# Mutating an antibody against a Burkholderia DUF1488 protein

Our target is a DUF1488 family protein from Burkholderia: MDRSSLVWAGVPHSSDGVVFQVRVGRGLQRFHVSRLILEKACDLERLASDARQLECFYEHLAPILAVARKTRSAAKADTVSLNVSDFVRPGSTRAGQDARAGMR

We start from this antibody Fv, with each chain numbered sequentially: VH: QVQLVQSGAEVKKPGSSVKVSCKASGGSSSSYNYHWVRQAPGQGLEYLGYIYANFDYDNYNEKFKGRVTITADKSTSTAYMELSSLRSEDTAVYYCARGISSGRGRGADYWGQGTMVTVSS VL: DVVMTQSPLSLPVTLGQPASISCRSSQSLVQFLGINLLYWFQQRPGQSPRRLIYKASRRSSGVPDRFSGSGSGTDFTLKISRVEAEDVGVYYCMQRVGTSYTFGQGTKLEIK

This is the structural model for those sequences.
């Protein structure tokens, strides 16, 4: 999923990360990446402003979109919240219970 | 304060492979990505690829696609770059780096000391 | 593939005088919010590179005020307002808009 699939992005009123919409196939899907995820996965500084959250989101757009693509499967909710486990590499913390190597 | 320490110099024959390690120490977070850059003697910088330590995401320079593999081991805070089917033009110093694309205000970047890889018959 | 072209490739400068290095990209580097994904690096003799400027105009930590970056789109400039002996080295621009990052050829700054 490349950068051209992003339709829009913005910081919600809560100032908790970025809400964004992507073109997926023939439809649209809205996602939310939290401030915590931006801090832990995208090197966002603590207490970052809304502008900084957007900058950080755009700086890491390609991998965020790659994670978003992988987490969209079934119609769940109007907005799909990305979580920490969506960003963890297979075999990092949970001892490789779901080994990725077999799926190459 | 993060330090990146790379494995030692290597001398390789054409057609073989090399795997360079880059161990991060200091600091409390592994949220940064690892970049690999090389520099042939007397030449400029050439980008190889990167991996996100906390994402299932990597990306490679198309020139090296199929020959380069970048991996990371979060439990040891170590990144690796493996280059296969070595040729004499692969003789270079190989650098790892973190934070070079970071958008943190005045955040620092970190570079390893470089690893000389010499490919000769 | 985004090609980065630096000019000049060799830059002899008198101590205390200004220096200017140009970098041009084959494609626009402007992204969302008007941010230019253009970076400048310095490599002193015998040392690893280090980042001087990120997002075209923002100085990295510990970089003296005499360094400044400017430009937008396809044309970018690194300026040193007053060259010091420690500024000897090679300067590289780098983009991160394409499928992978690419460097310019480098500009070797020397004291004449």
């Amino acid at each position: 999923m490349d950068r051209s699939s992003l339709v829009w992005a913005g910081v919600p009123h809560s100032s908790d990360g970025v809400v964004f919409q992507v073109r997926v196939g023939r439809g649209l899907q809205r996602f939310h990446v939290s401030r915590l995820i931006l801090e832990k996965a995208c090197d966002l500084e603590r207490l970052a402003s809304d502008a900084r959250q957007l900058e950080c989101f755009y700086e890491h757009l390609a991998p965020i979109l790659a994670v978003a693509r992988k987490t969209r499967s079934a119609a769940k909710a109007d907005t799909v919240s990305l979580n920490v486990s969506d960003f963890v590499r297979p075999g990092s913390t949970r001892a490789g219970q779901d080994a990725r190597a077999g799926m190459r | 304060q993060v330090q990146l320490v790379q494995s030692g110099a290597e001398v390789k024959k054409p057609g073989s492979s090399v795997k360079v390690s880059c161990k991060a120490s200091g600091g409390s977070s592994s949220s940064y990505n690892y970049h690999w850059v090389r520099q042939a003697p007397g030449q400029g910088l050439e980008y190889l690829g990167y991996i996100y330590a906390n994402f299932d995401y990597d990306n490679y320079n198309e020139k090296f696609k199929g020959r380069v593999t970048i991996t990371a081991d979060k439990s040891t805070s170590t990144a690796y770059m493996e280059l296969s089917s070595l040729r004499s033009e692969d003789t270079a110093v190989y650098y790892c780096a973190r934070g070079i694309s970071s958008g943190r205000g005045r955040g620092a970047d970190y570079w390893g000391q470089g690893t000389m890889v010499t490919v000769s018959s | 593939d985004v090609v980065m072209t630096q000019s000049p490739l060799s830059l002899p400068v008198t101590l205390g005088q200004p220096a200017s290095i140009s970098c041009r990209s084959s494609q626009s580097l402007v992204q969302f919010l008007g941010i230019n994904l253009l970076y400048w690096f310095q490599q002193r003799p015998g040392q690893s590179p280090r980042r001087l400027i990120y997002k075209a105009s923002r100085r990295s930590s510990g970089v003296p005020d005499r360094f400044s970056g400017s430009g937008s789109g396809t044309d970018f400039t690194l300026k040193i307002s007053r060259v010091e002996a420690e500024d000897v080295g090679v300067y590289y621009c780098m983009q991160r808009v394409g499928t992978s990052y690419t460097f310019g050829q480098g500009t070797k700054l020397e004291i004449k």

Nothing here is measured; every structure and every effect on binding is a prediction.

## Round 1: light R58→N, V97→L and G98→E

Computed against our starting baseline, light R58→N, V97→L and G98→E come out about flat for binding. Light R58 gives up its salt bridge to the target's E55, and L97 loses valine's faint touch on target R3. In return, light E98 forms a salt bridge with R3, where glycine had no steady contact. Gains and losses may simply cancel, and we keep the baseline.

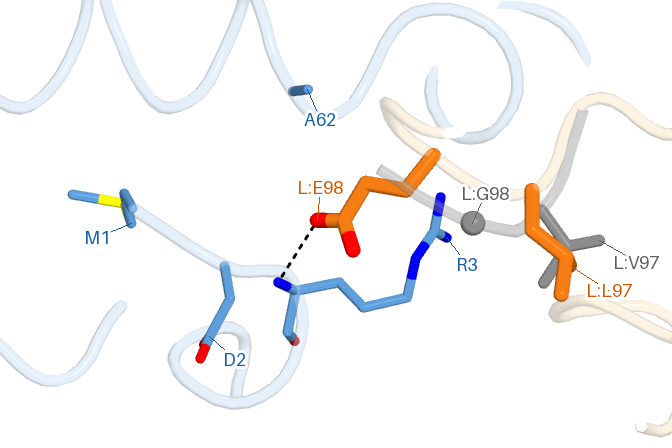
Light G98→E and V97→L near target D2 and R3, with old side chains gray, new ones orange and target residues blue. In every panel, a dashed line is a polar contact in that particular model; the text counts only contacts that most of the models share.

## Round 2: heavy A53→K, Y57→M and R104→N

Heavy A53→K, Y57→M and R104→N yield a far looser predicted binder. In the baseline, heavy Y57 lies against the target's A62, P63 and A66, heavy R104 pairs with D43, and heavy A53 grazes R89. The variant cannot be placed reliably, so we can only suspect that losing the ring or the salt bridge hurts.

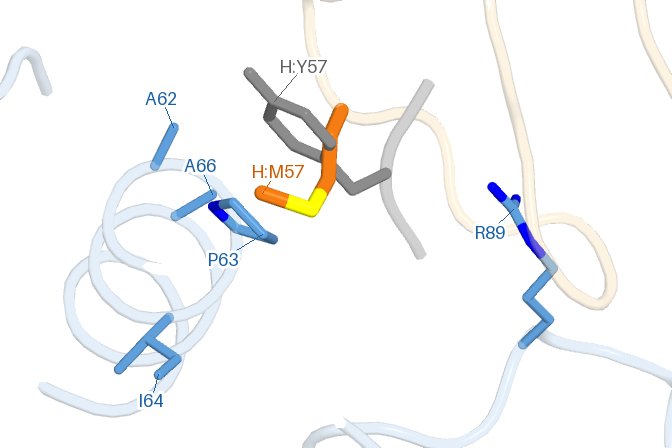
Heavy Y57→M, overlaid on the baseline pose beside target A62, P63 and A66.

## Round 3: heavy Y52→D, D58→Q and S102→K

The variant with heavy Y52→D, D58→Q and S102→K shows a large loss in predicted affinity. Heavy Y52 normally hydrogen-bonds to target H60 and rests against H60 and P63; heavy S102 bonds to D43, and heavy D58 brushes R89. We get no trustworthy new pose, but a small, charged aspartate seems a poor substitute for that ring.

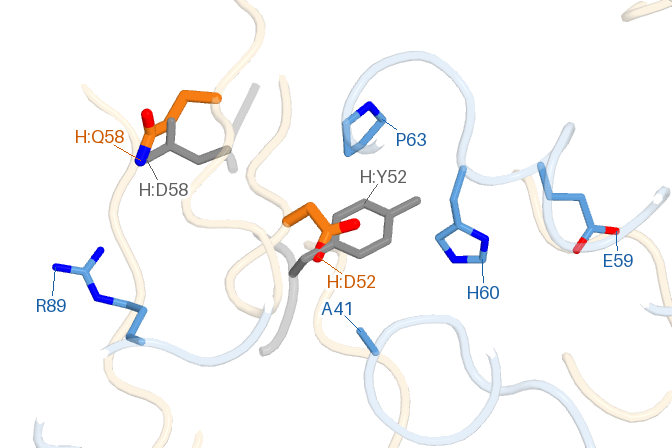
Heavy Y52→D and D58→Q with target H60, P63 and R89.

## Round 4: heavy S101→L, light N36→D and G98→E

In silico, heavy S101→L with light N36→D and G98→E should raise affinity greatly. Only light E98 engages the target, again adding a salt bridge to R3; the other positions have no steady contact before or after. The pose shifts, however. Heavy S31 gains a hydrogen bond to target D43, and heavy N33 and N54 bond to the backbone of A41 and S85, while heavy F55 leaves F87 and R89.

We saw light E98 in a flat result earlier, so we cannot credit it alone. All three mutations enter the baseline.

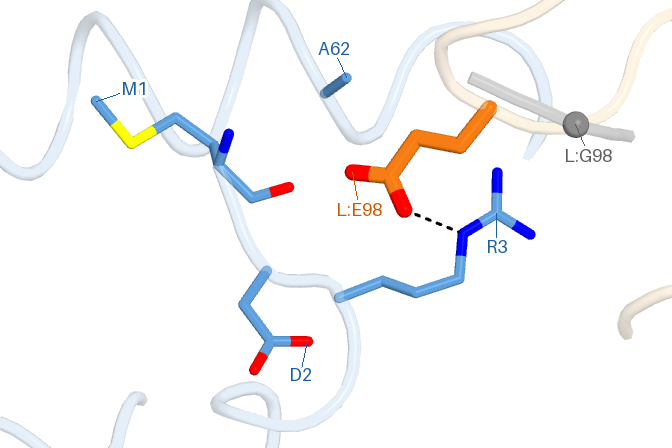
Light G98→E near target R3, with the old binder overlaid on the new pose.

## Round 5: heavy F55→M and D56→F, light V97→Y

Against this new baseline, heavy F55→M and D56→F with light V97→Y compute as strongly negative for binding. Heavy F55 sits in a hydrophobic patch of the target: I37, A41, C42, P63, I64, V67 and V84. In the shifted pose, methionine covers only part of it. Heavy F56 trades aspartate's salt bridge with K70 for packing around F87 and V88. Light Y97 makes a backbone hydrogen bond with R3, which valine only grazed, but that is apparently little compensation.

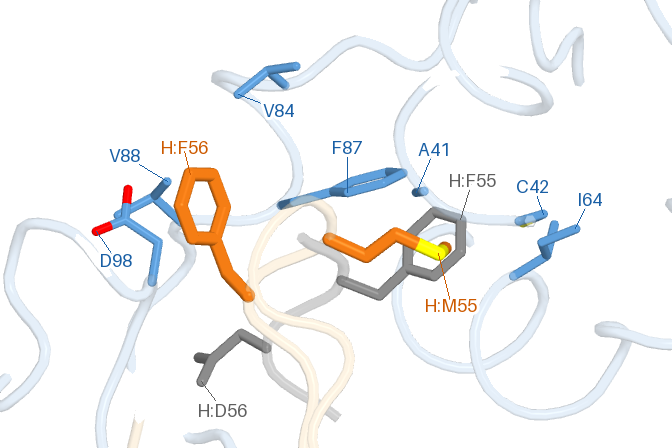
Heavy F55→M and D56→F among target A41, I64, F87 and V88.

## Round 6: heavy S30→D, D56→S and Y57→I

Applied to the baseline, heavy S30→D, D56→S and Y57→I give a much weaker modelled binder. Heavy S30 only skims target K40, so the likelier causes are losing the charge that pairs heavy D56 with K70, or the ring that heavy Y57 lays over A62, P63 and A66. The new pose is too uncertain to tell us.

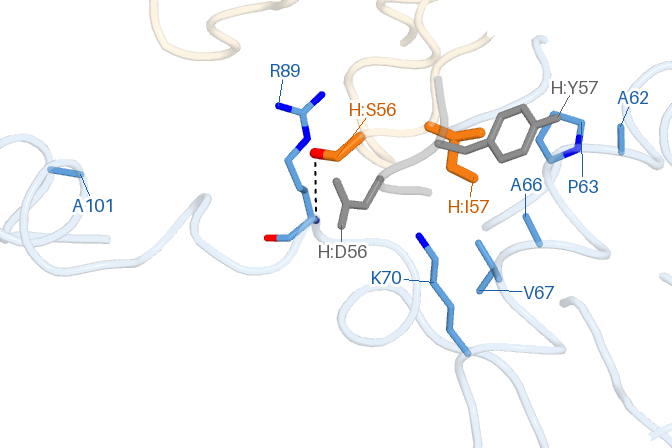
Heavy D56→S and Y57→I beside target P63, A66 and K70.

## Round 7: heavy S30→E, Y52→L and R104→F

For heavy S30→E, Y52→L and R104→F, the prediction is a steep loss in affinity, with no dependable pose. In the baseline, heavy S30 and R104 are marginal contacts, near target K40 and D43 respectively. Suspicion therefore falls on heavy Y52→L: leucine stays hydrophobic, but cannot supply tyrosine's hydrogen bond to H60.

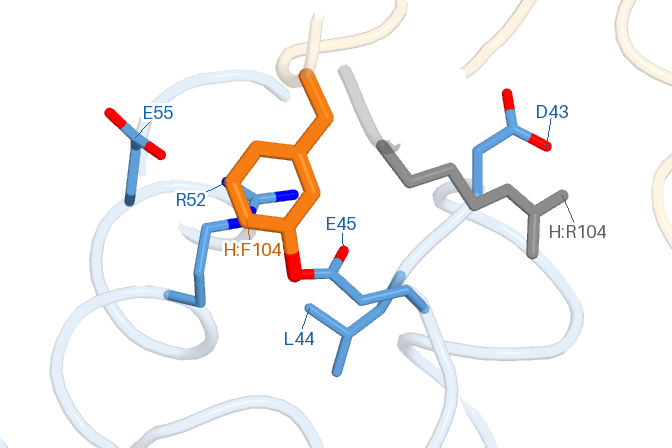
Heavy R104→F with target D43, E45 and R52.

## Round 8: heavy S31→Q and L101→H, light R96→Q

By computation, heavy S31→Q and L101→H with light R96→Q should lower affinity sharply. Heavy Q31 loses serine's hydrogen bond to target D43, though heavy H101 now supplies one from a previously idle position. Light Q96 loses arginine's packing on E59 and its bond to that backbone. The pose moves, and heavy N33 and N54 lose their bonds too. Reaching D43 from elsewhere seems insufficient to replace that network.

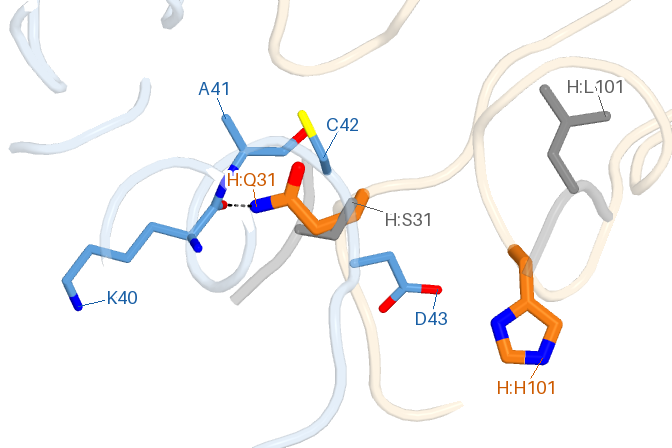
Heavy S31→Q and L101→H beside target K40 through D43.

## Round 9: light R58→Y, R96→G and E98→A

Compared with the baseline, light R58→Y, R96→G and E98→A are computed to be negative for binding. Each removes a charge facing an opposite one: light R58 meets target E55, light R96 meets E59, and light E98 meets R3. No replacement holds a steady contact. As the pose shifts, heavy D56 also loses its salt bridge to K70, suggesting that the light chain helps position the heavy chain.

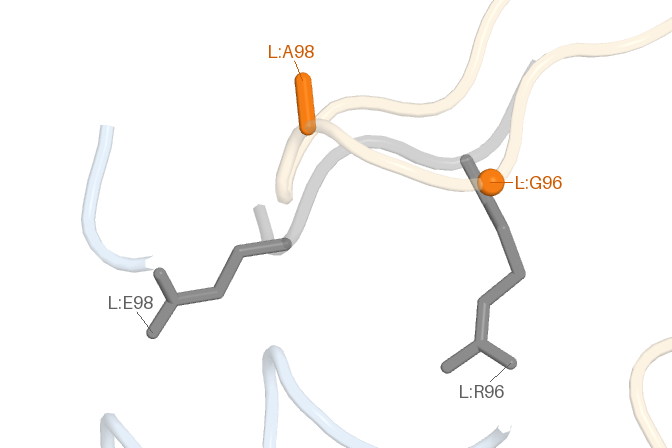
Light R96→G and E98→A, with the old binder overlaid on the new pose and no target residue near enough to draw.

## Round 10: heavy Y52→L, Y57→W and L101→S

Heavy Y52→L, Y57→W and L101→S produce what is expected to be a far looser binder. Heavy L101 has no steady contact, whereas both tyrosines lean on target P63. Leucine cannot keep the bond to H60, and tryptophan may be too bulky against this helix. Without a reliable pose, we cannot separate those effects from the return to serine.

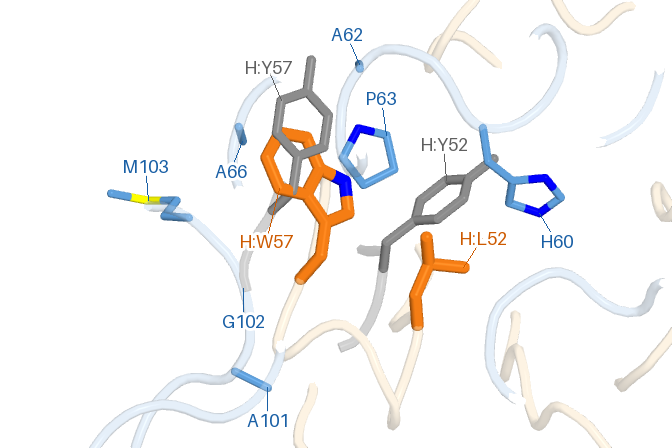
Heavy Y52→L and Y57→W around target H60, P63 and A66.

## Round 11: heavy R104→K, light F32→W and K55→Q

With heavy R104→K and light F32→W and K55→Q, we see a loss in predicted affinity. Heavy position 104 remains marginal. In a shifted pose, light W32 keeps target Y58 but exchanges R3 and L61 for L6. Light Q55 still reaches E55 and E59, through hydrogen bonds instead of salt bridges. These acidic residues plausibly prefer a positive partner.

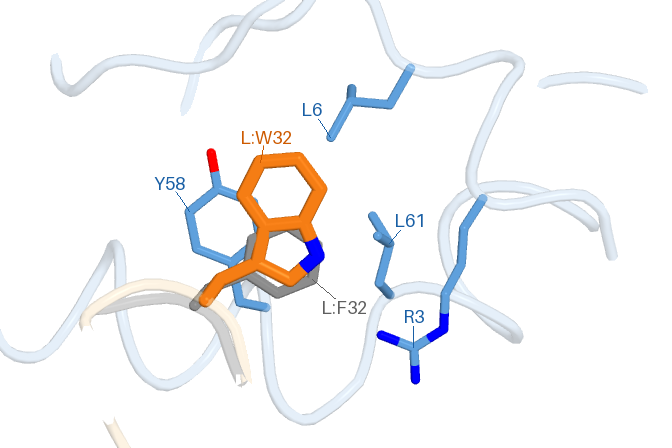
Light F32→W among target R3, L6, Y58 and L61, with the old binder overlaid on the new pose.

## Round 12: heavy N54→R, Y57→M and R104→N

In silico, heavy N54→R, Y57→M and R104→N should cut affinity severely. Heavy N54 fits against target A41 and V84 and bonds backbone to backbone with S85, so arginine might crowd the site. We also remove the heavy Y57 ring from P63, while heavy R104 has little contact to lose. The variant's own contacts are too uncertain to read.

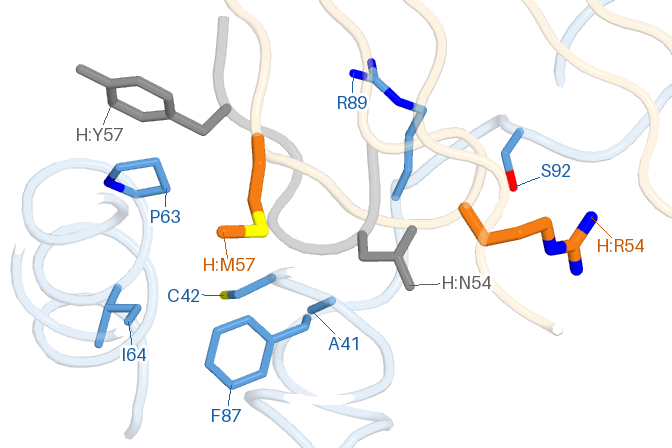
Heavy N54→R and Y57→M with target A41, P63 and F87.

## Round 13: heavy D56→E, light I35→Y and R58→N

Set against the baseline, heavy D56→E with light I35→Y and R58→N computes as unfavorable for binding. Heavy E56 keeps its charge but leaves target K70 for S85 and V88, so length may matter too. Light Y35 rests on E55 as isoleucine did, but light N58 loses the salt bridge there, and light F32 slips off L61.

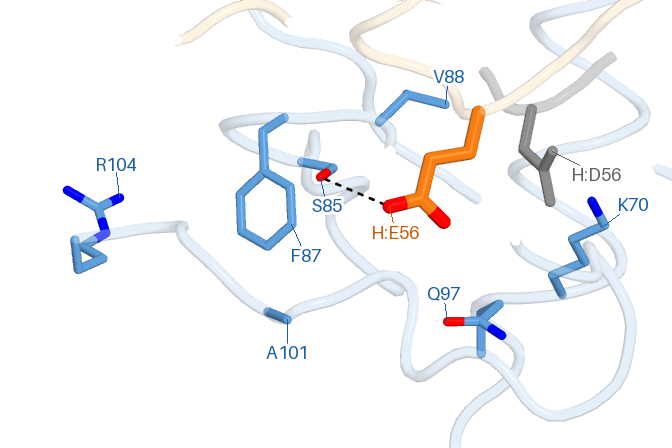
Heavy D56→E with target K70, S85 and V88.

## Round 14: heavy A53→Q and F55→I, light T99→L

Heavy A53→Q and F55→I with light T99→L yield a much looser predicted binder. Heavy I55 retains target A41 and P63 and picks up F87, but loses the rest of phenylalanine's patch. Heavy Q53 loses a faint touch on S85, and light position 99 stays unengaged. The pose shifts, breaking hydrogen bonds from heavy S31, N33 and N54. As with methionine, hydrophobicity alone seems unable to replace the ring.

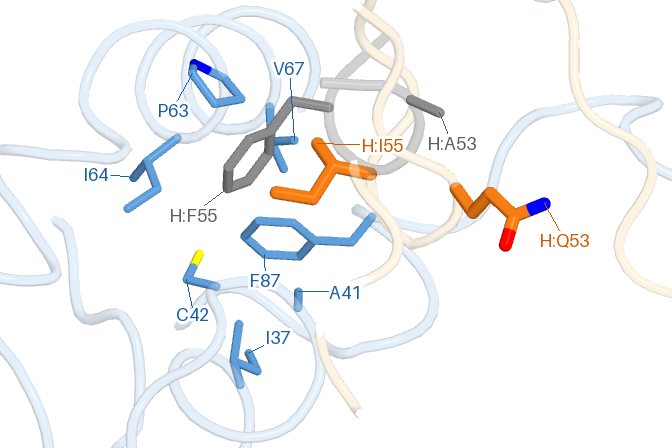
Heavy F55→I and A53→Q near target I37, A41, P63 and V67.

## Round 15: heavy Y32→N and R106→G, light V97→L

The variant carrying heavy Y32→N and R106→G with light V97→L shows a gain in predicted affinity. Their own contacts don't explain it: neither heavy position holds the target before or after, and light L97 grazes R3 just as valine did.

The pose shifts, though, and heavy S31 gains backbone-mediated hydrogen bonds with target K40, C42 and D43, while light K55 loses its packing on E55. Perhaps smaller side chains let the heavy loops settle closer. We carry all three mutations forward.

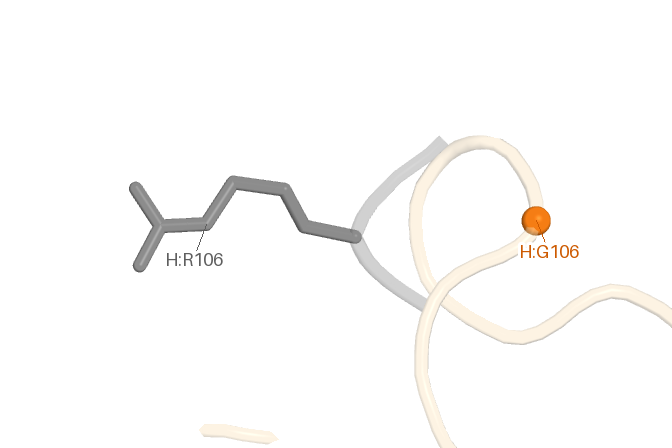
Heavy R106→G, with the old binder overlaid on the new pose and no target residue close enough to show.

## Round 16: heavy S102→G, light F32→Y and R58→P

In the model, heavy S102→G with light F32→Y and R58→P should lower affinity. Heavy G102 loses serine's hydrogen bond to target E59, and light P58 loses the salt bridge to E55. Light Y32 keeps Y58 and L61 but lets go of R3. Heavy S31 also loses its bonds to the target's backbone, so the cost is probably shared. The baseline stands.

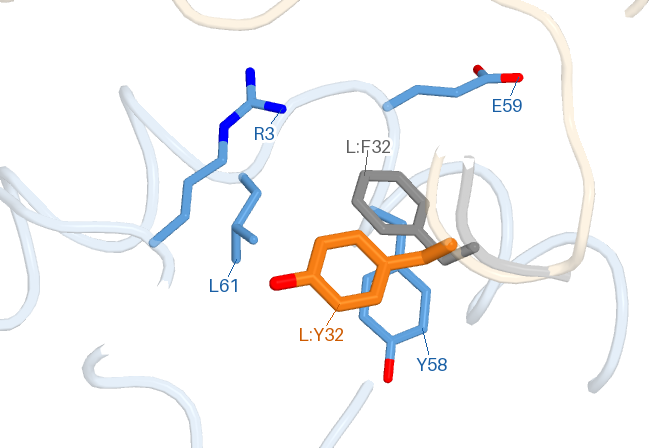
Light F32→Y beside target R3, Y58 and L61.

## What this target wants

Our best design comes from round 15, and its predicted binding is far better than at the start. It carries heavy Y32→N, S101→L and R106→G, with light N36→D, V97→L and G98→E: VH: QVQLVQSGAEVKKPGSSVKVSCKASGGSSSSNNYHWVRQAPGQGLEYLGYIYANFDYDNYNEKFKGRVTITADKSTSTAYMELSSLRSEDTAVYYCARGILSGRGGGADYWGQGTMVTVSS VL: DVVMTQSPLSLPVTLGQPASISCRSSQSLVQFLGIDLLYWFQQRPGQSPRRLIYKASRRSSGVPDRFSGSGSGTDFTLKISRVEAEDVGVYYCMQRLETSYTFGQGTKLEIK

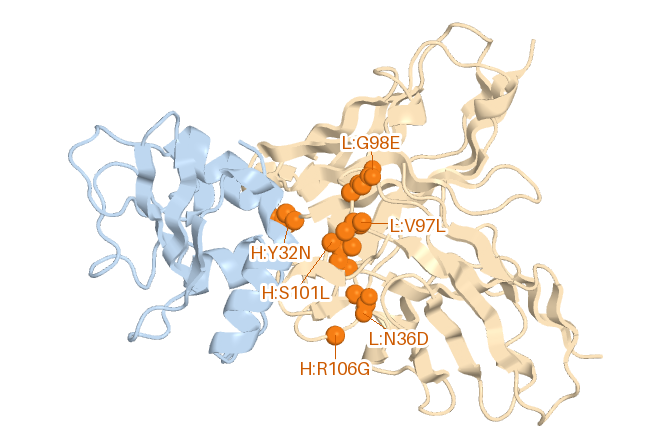
The whole final complex, with the target pale blue, the binder pale orange and side chains that differ from the start as orange spheres.

So what do we take home? Mutations always come in groups here, so each preference is an inference.

On the heavy chain, the predictions favor aromatic rings around the target's P63: F55 in the hydrophobic patch, Y52 bonding to H60, and Y57 over A62 and A66. They favor short polar side chains alongside: heavy D56 for target K70, heavy S31 and N33 for the stretch from K40 to D43, and heavy S102 for E59. In the final model, heavy N54 and K74 also engage target D86, and heavy R104 lies against D43 and E45.

On the light chain, they favor hydrophobic F32 and L33 against target Y58, and positive K55, R58 and R96 facing the target's E55 and E59. Light E98 is retained, but its salt bridge to R3 is not among the final contacts.

They argue against replacing those rings, resizing heavy D56 or stripping those positive charges. The predicted gains come from positions with little or no initial contact, where mutation may let the existing interface settle into a better fit.